# Side-chain replacements in a nanobody against a Kribbella DUF7674 protein

Target, a DUF7674 domain-containing protein from Kribbella: MITFAQLPSLLVEWFQSAEEPVRTLIRERPGEGAVLTFGIVSECFWWGIFEPALRVHDVDVIVRCLRVAERLLDEGDQVIQDALVVRVLDYLSDPSWQEVVRLYSGPKA

Starting nanobody, numbered sequentially along the chain: QVQLAETGGGLVQPGGARTLSCAASESVSSFDILGWYRQAPGKPRELVAEIAGRGITTYGDSLKGRFTISRDNAANTVNLQMNNLAPEDTALYYCNALLFGPGGTRDYWGQGTQVTVSS

Modelled complex:
Amino acid sequence: MITFAQLPSLLVEWFQSAEEPVRTLIRERPGEGAVLTFGIVSECFWWGIFEPALRVHDVDVIVRCLRVAERLLDEGDQVIQDALVVRVLDYLSDPSWQEVVRLYSGPKA
Amino acid sequence: QVQLAETGGGLVQPGGARTLSCAASESVSSFDILGWYRQAPGKPRELVAEIAGRGITTYGDSLKGRFTISRDNAANTVNLQMNNLAPEDTALYYCNALLFGPGGTRDYWGQGTQVTVSS
């Protein structure tokens, strides 16, 4: 099980480009717990990595983002899962992204 | 522009209860984090409660159990139920909404509503 406390460092490990956005978010919102996790998922992962990759059709990054999302939905704690559902899955349901998601998603997405 | 309007403040006797409400000009479900902060005279602004996602909450130190934050999507409000109020709860209470986005974090604040607990 992946805990919400582990997520900031795991995201940076999975995507080096997230290091500065994650560090900035933590510095500007000192504190911990469930509420910070929404910032990591929304600002750092979705807006920082996944949505830009979708816009430019960067297939390699899209596939990695889908795998990360699927793993977090399968192995993440309830805080992580809630953040994924409310932000990432909700955004991916937009018709603009449905064809891309269908082509590259696994059985969980 | 996003506008937040607090209501429900006023004078309360010690031990009393009060519900604060914050109405938003946009859907409350569109924000990442909604919250209440307070500032007593001569003190810094402090977190009272925050709510995110489908109902995950965080409370300021020692306020859990007495204070409860909730979100009402139908009324488009975020509410703070305060119980067993004491003079140290006297403060200006602010509604806050937070949105994470591609240009960074955007904070929105209401003007505040005064809660005064008399002795």

All structures here are computed, and every effect on binding is a prediction rather than a measurement.

## Round 1

Variant Ile56→Ala shows a predicted loss in affinity. In CDR2, Ile56 rests against target Ala34 and Phe38. With alanine the complex cannot be modelled reliably, suggesting that the starting pose needs this hydrophobic contact.

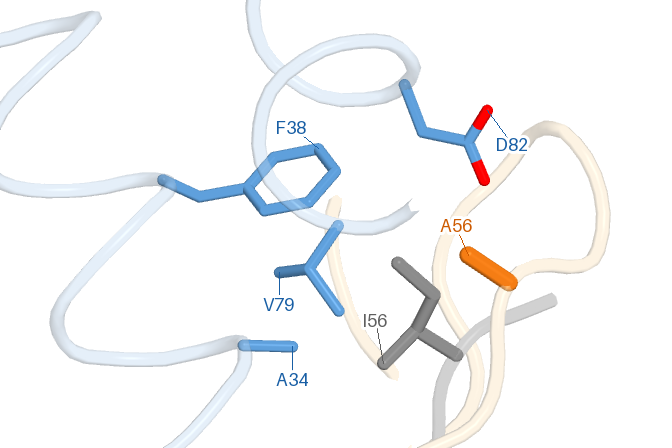
Ile56→Ala near target Ala34, Phe38, Val79 and Asp82, with the old side chain gray, the new one orange and target residues blue. Dashes in these pictures mark polar contacts in a single prediction; only those that persist from model to model count as bonds in the text.

## Round 2

The binder is changed by Ala52→Thr/Pro102→Arg/Thr105→Ile, and predicted binding is enhanced. Thr52 keeps the contact with target Phe38 and adds a hydrogen bond to Asp82. In CDR3, Arg102 stays against target Trp47 and forms a salt bridge with Glu51, while Ile105 trades a hydrogen bond to target Glu43 for contact with Arg29. The pose shifts, and no single replacement can be credited. This variant becomes the current lead.

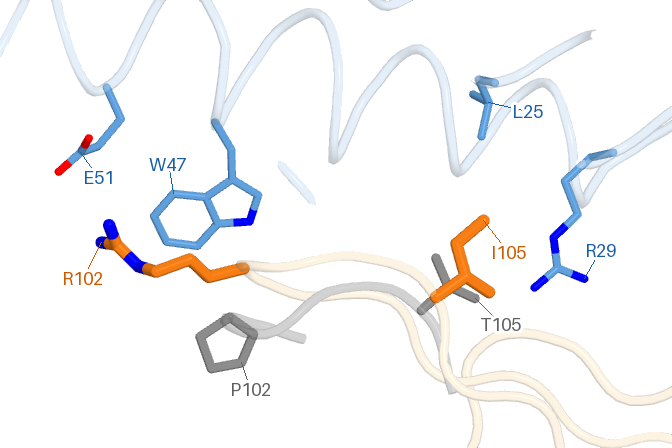
Thr105→Ile/Pro102→Arg near target Leu25, Arg29, Trp47 and Glu51, with the old binder overlaid on the new pose.

## Round 3

Ile56→Ala is applied to the current lead, and the predicted outcome is an improvement. In the shifted pose, Ile56 lies against target Gln78 and Asp82, away from Phe38; alanine meets Gln78 and Val79. The new surroundings apparently suit a smaller side chain, reversing the result of round 1. Ala56 is retained.

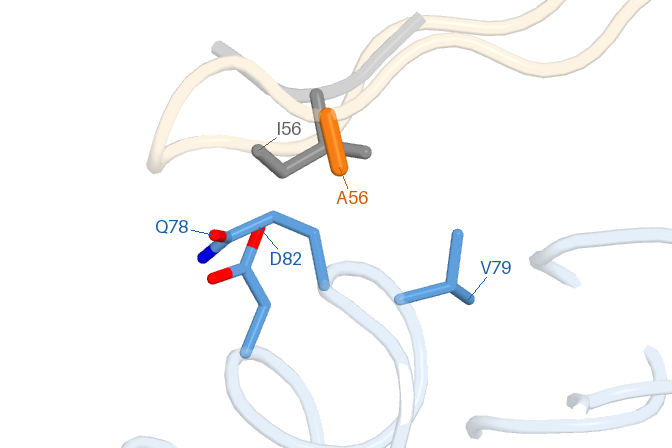
Ile56→Ala near target Gln78, Val79 and Asp82.

## Round 4

Due to Arg102→Ile, the modelled interaction is severely undermined. No dependable pose emerges. Arginine offers an aliphatic stem to target Trp47 and a positive tip to Glu51, and isoleucine cannot supply that charge.

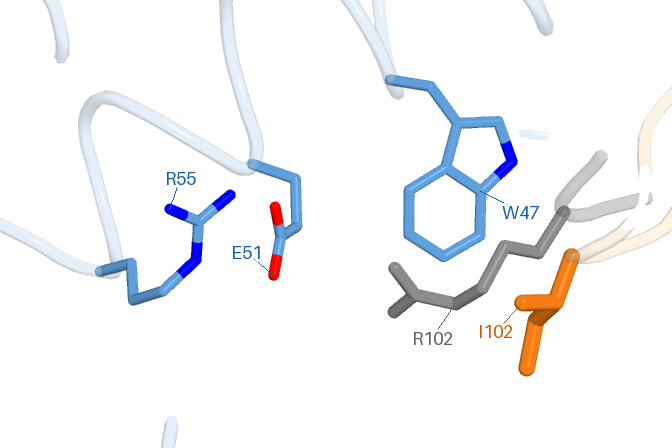
Arg102→Ile near target Trp47, Glu51 and Arg55.

## Round 5

According to the model, Arg54→Ser decreases binding. In CDR2, serine hydrogen-bonds to target Asp82 but gives up arginine's salt bridge and its contact with Val85. Both charge and reach probably matter.

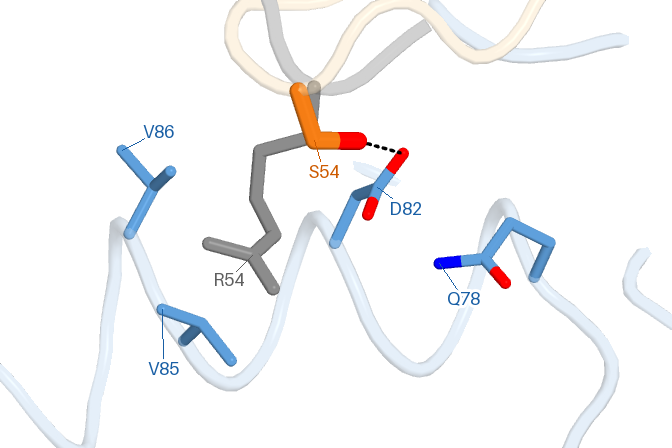
Arg54→Ser near target Gln78, Asp82, Val85 and Val86.

## Round 6

Under Asp32→Trp, predicted affinity moves sharply downward. In CDR1, Asp32 touches target Phe38 and pairs with Arg87. Tryptophan removes the charge and may crowd the site, and the binder's placement becomes uncertain.

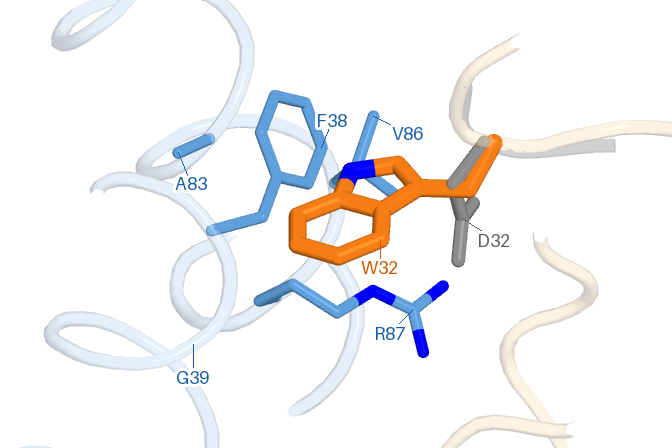
Asp32→Trp near target Phe38, Val86 and Arg87, with the variant overlaid on the earlier pose.

## Round 7

Variant Leu98→Val shows a large predicted gain in affinity. Both side chains contact target Val35, but elsewhere in CDR3, Phe100 gains contact with target Arg87, Ile105 with Glu43, and the Gly101 backbone hydrogen-bonds to Trp47. The shorter, β-branched residue may help the loop settle. Val98 is carried forward.

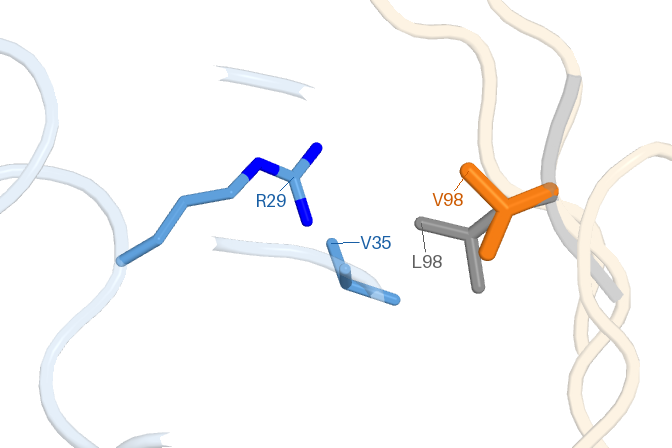
Leu98→Val near target Arg29 and Val35.

## Round 8

The binder is changed by Glu50→Met/Arg54→His/Arg102→Pro, and predicted binding is strongly impaired. The model finds no reliable arrangement. The replaced residues supplied hydrogen bonds to the backbone of target Ala34 and Val35 and salt bridges to Asp82 and Glu51; their individual shares cannot be separated.

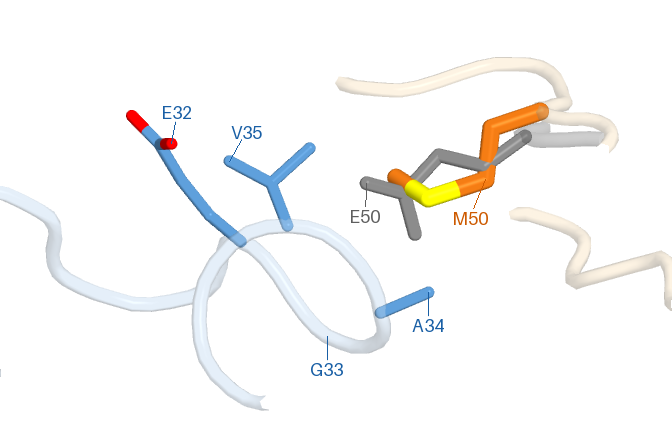
Glu50→Met near target Glu32, Gly33, Ala34 and Val35.

## Round 9

Glu50→Val is introduced, and the predicted outcome is a decline. From CDR2, the glutamate carboxylate accepts hydrogen bonds from the backbone of target Ala34 and Val35. Valine only grazes these residues, which suggests that they call for a polar partner despite their nonpolar side chains.

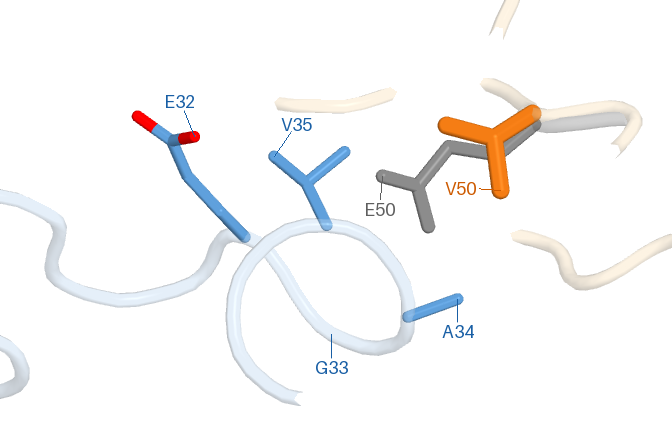
Glu50→Val near target Glu32, Gly33, Ala34 and Val35.

## Round 10

Due to Asp32→Glu/Gly55→Asn/Arg102→Val, the modelled interaction is undermined. Glu32 preserves the salt bridge to target Arg87 but leaves Phe38 for Val86, and Asn55, like glycine, makes little contact. Val102 still meets target Trp47 but loses the Glu51 bridge. That loss fits round 4, although it is not isolated here.

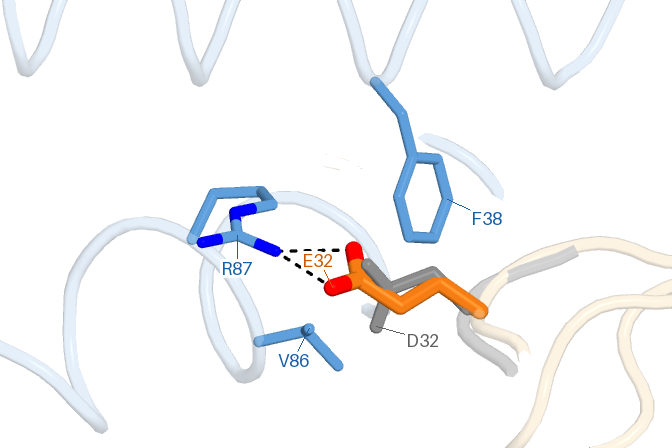
Asp32→Glu near target Phe38, Val86 and Arg87.

## Round 11

According to the model, Thr52→His greatly decreases binding. Histidine keeps both the contact with target Phe38 and the hydrogen bond to Asp82, yet binder Asp32, Glu50 and Ala56 each lose an interaction. The larger ring may displace its neighbours.

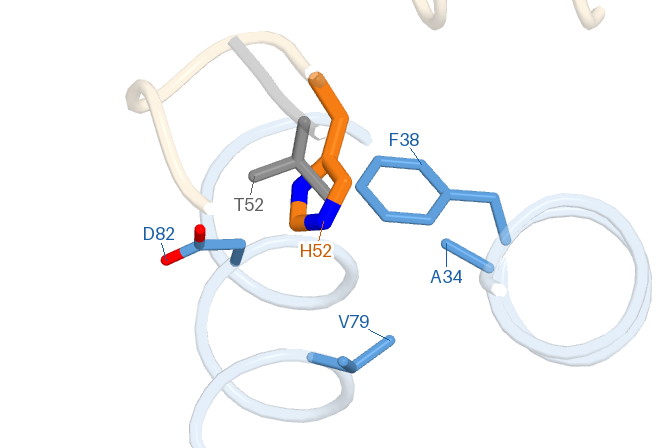
Thr52→His near target Ala34, Phe38, Val79 and Asp82.

## Round 12

Under Asp107→Val, predicted affinity moves downward. This CDR3 position loses its salt bridge to target Arg29, and valine finds no lasting contact in its place. Charge pairing appears to be the aspartate's contribution.

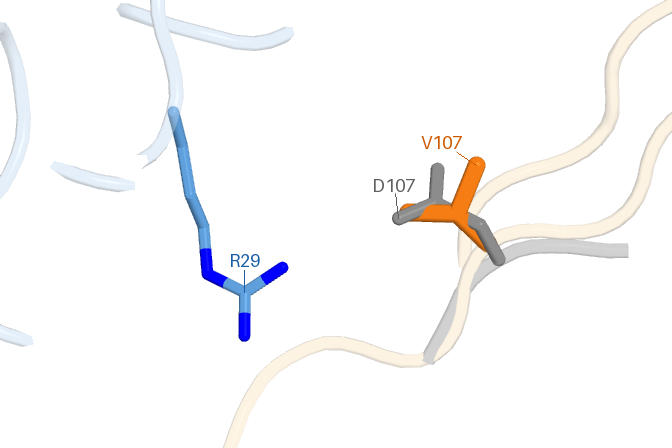
Asp107→Val near target Arg29.

## Round 13

Variant Ile105→Tyr shows essentially no change in predicted affinity. Isoleucine sits against target Arg29 and Glu43, whereas tyrosine only brushes that area. New hydrogen bonds from binder Tyr37 and Asn96 to Arg29 may compensate. The current lead keeps Ile105.

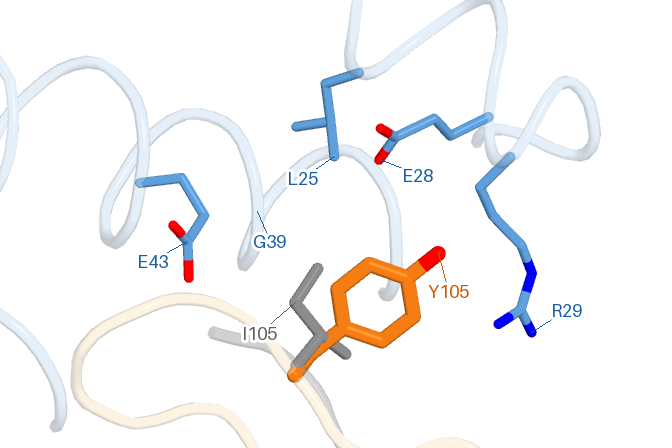
Ile105→Tyr near target Leu25, Glu28, Arg29 and Glu43.

## Round 14

The binder is changed by Gly55→Pro, and predicted binding is impaired. Gly55 hardly meets the target, and proline has no stable contact. Binder Tyr59 gains interactions, but Thr52 loses its hydrogen bond to target Asp82 and Glu50 its bond to Val35. Proline's constrained backbone may distort CDR2.

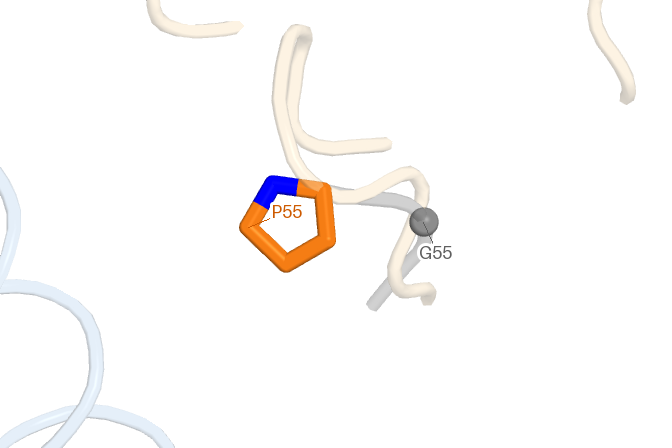
Gly55→Pro with the old binder overlaid on the new pose and no target residue close enough to be drawn.

## Round 15

Thr52→Val is introduced, and the predicted outcome is a steep decline. Valine has nearly the shape of threonine and still meets target Phe38, but it places a nonpolar group against Asp82 with no hydrogen bond. Together with round 11, this suggests that the site needs both small size and a hydrogen-bond donor.

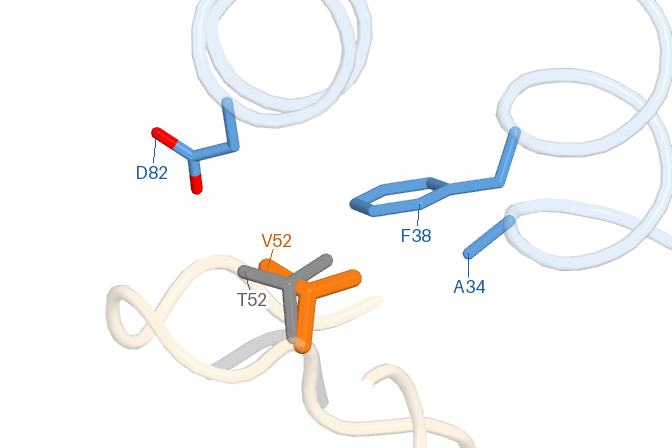
Thr52→Val near target Ala34, Phe38 and Asp82.

## Round 16

Due to Ile33→Val, the modelled interaction is reinforced. This CDR1 residue keeps its contacts with target Ala34, Val35 and Phe38. Binder Glu50 gains a hydrogen bond to the backbone of target Gly33, although Phe100 loses packing with Arg87. Removing a methyl group may allow a closer fit, and Val33 joins the current lead.

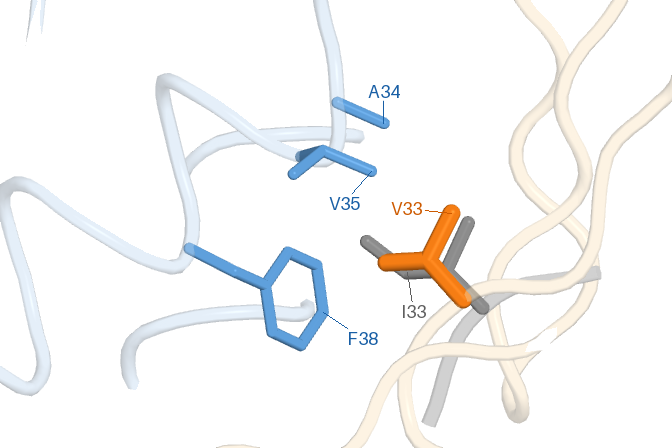
Ile33→Val near target Ala34, Val35 and Phe38.

## Round 17

According to the model, Asp32→Leu/Val98→Phe/Gly101→Leu greatly decreases binding. No trustworthy pose results. The variant removes the charge facing target Arg87, adds bulk beside Val35 and replaces the glycine whose backbone bonds to Trp47. Any of these could contribute.

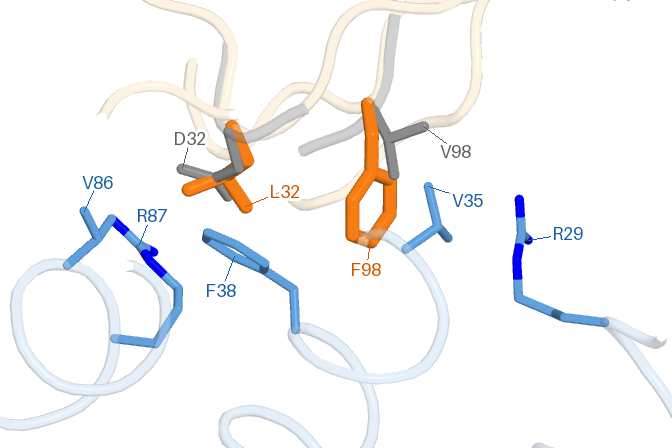
Asp32→Leu/Val98→Phe near target Arg29, Val35, Phe38, Val86 and Arg87, with the variant overlaid on the earlier pose.

## Round 18

Under Asp32→Thr/Val33→Ile/Gly104→Arg, predicted affinity moves downward. Thr32 keeps contact with target Phe38 but loses the Arg87 salt bridge, and Ile33 reverses the gain of round 16. Arg104 hydrogen-bonds to target Glu43 through its backbone and forms no salt bridge; its own effect is unresolved.

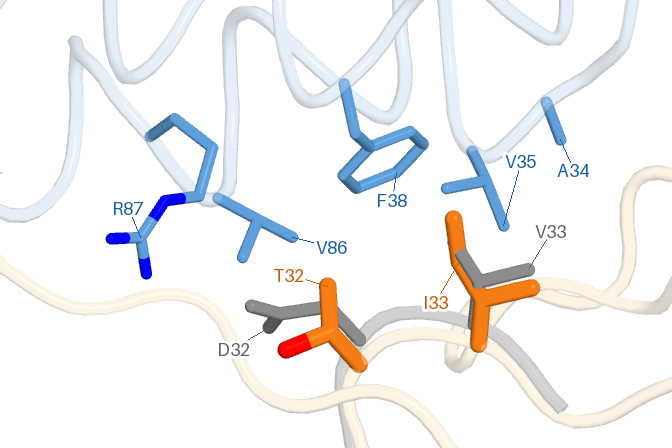
Val33→Ile/Asp32→Thr near target Ala34, Val35, Phe38, Val86 and Arg87.

## Round 19

Variant Thr58→Asn leaves predicted affinity about the same. Either small polar residue at this CDR2 position contacts target Phe4, and the loss of the bond from binder Glu50 to target Gly33 has little apparent cost. Thr58 stays.

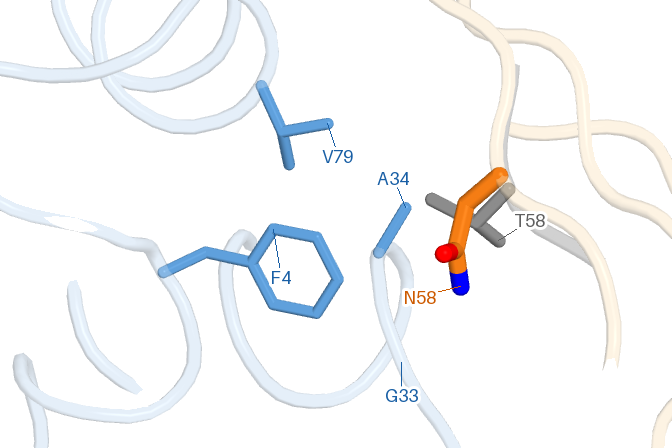
Thr58→Asn near target Phe4, Gly33, Ala34 and Val79.

## Final design and target preferences

The best design is the lead from round 16, carrying Ile33→Val/Ala52→Thr/Ile56→Ala/Leu98→Val/Pro102→Arg/Thr105→Ile. Its interface is modelled with confidence, and it is predicted to bind far better than the starting nanobody.

Final sequence: QVQLAETGGGLVQPGGARTLSCAASESVSSFDVLGWYRQAPGKPRELVAEITGRGATTYGDSLKGRFTISRDNAANTVNLQMNNLAPEDTALYYCNAVLFGRGGIRDYWGQGTQVTVSS

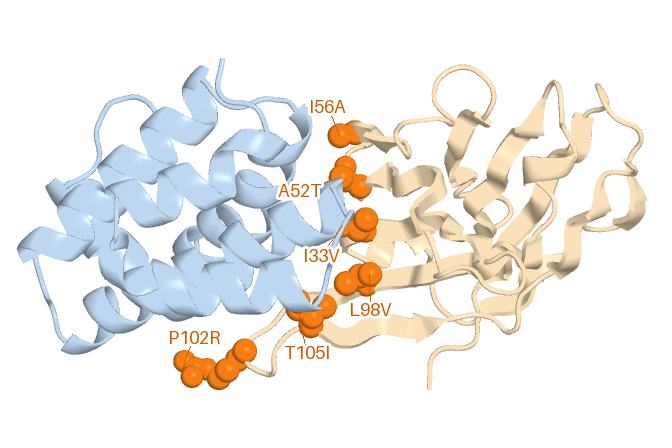
The final complex, with the target pale blue, the binder pale orange and side chains that differ from the start shown as orange spheres.

The predictions favor compact hydrophobic residues against target Ala34, Val35 and Phe38: valine at binder positions 33 and 98, alongside Phe100, which is never varied. In the final pose they also favor alanine at 56, beside target Gln78 and Val79.

Around this patch, the models favor complementary charges: binder Asp32 with target Arg87, Arg54 with Asp82, Arg102 with Glu51 and Trp47, and Asp107 with Arg29. Binder Glu50 supplies a carboxylate to the backbone of target residues 33 to 35, and Thr52 a small hydroxyl-bearing side chain to target Asp82. Binder positions 58 and 105 tolerate the one alternative tested alone at each.

The predictions argue against neutralizing these charged residues, enlarging position 52 or removing its hydroxyl, and placing proline at 55. Preferences can depend on the pose, as position 56 shows, so they merit rechecking whenever the binder shifts.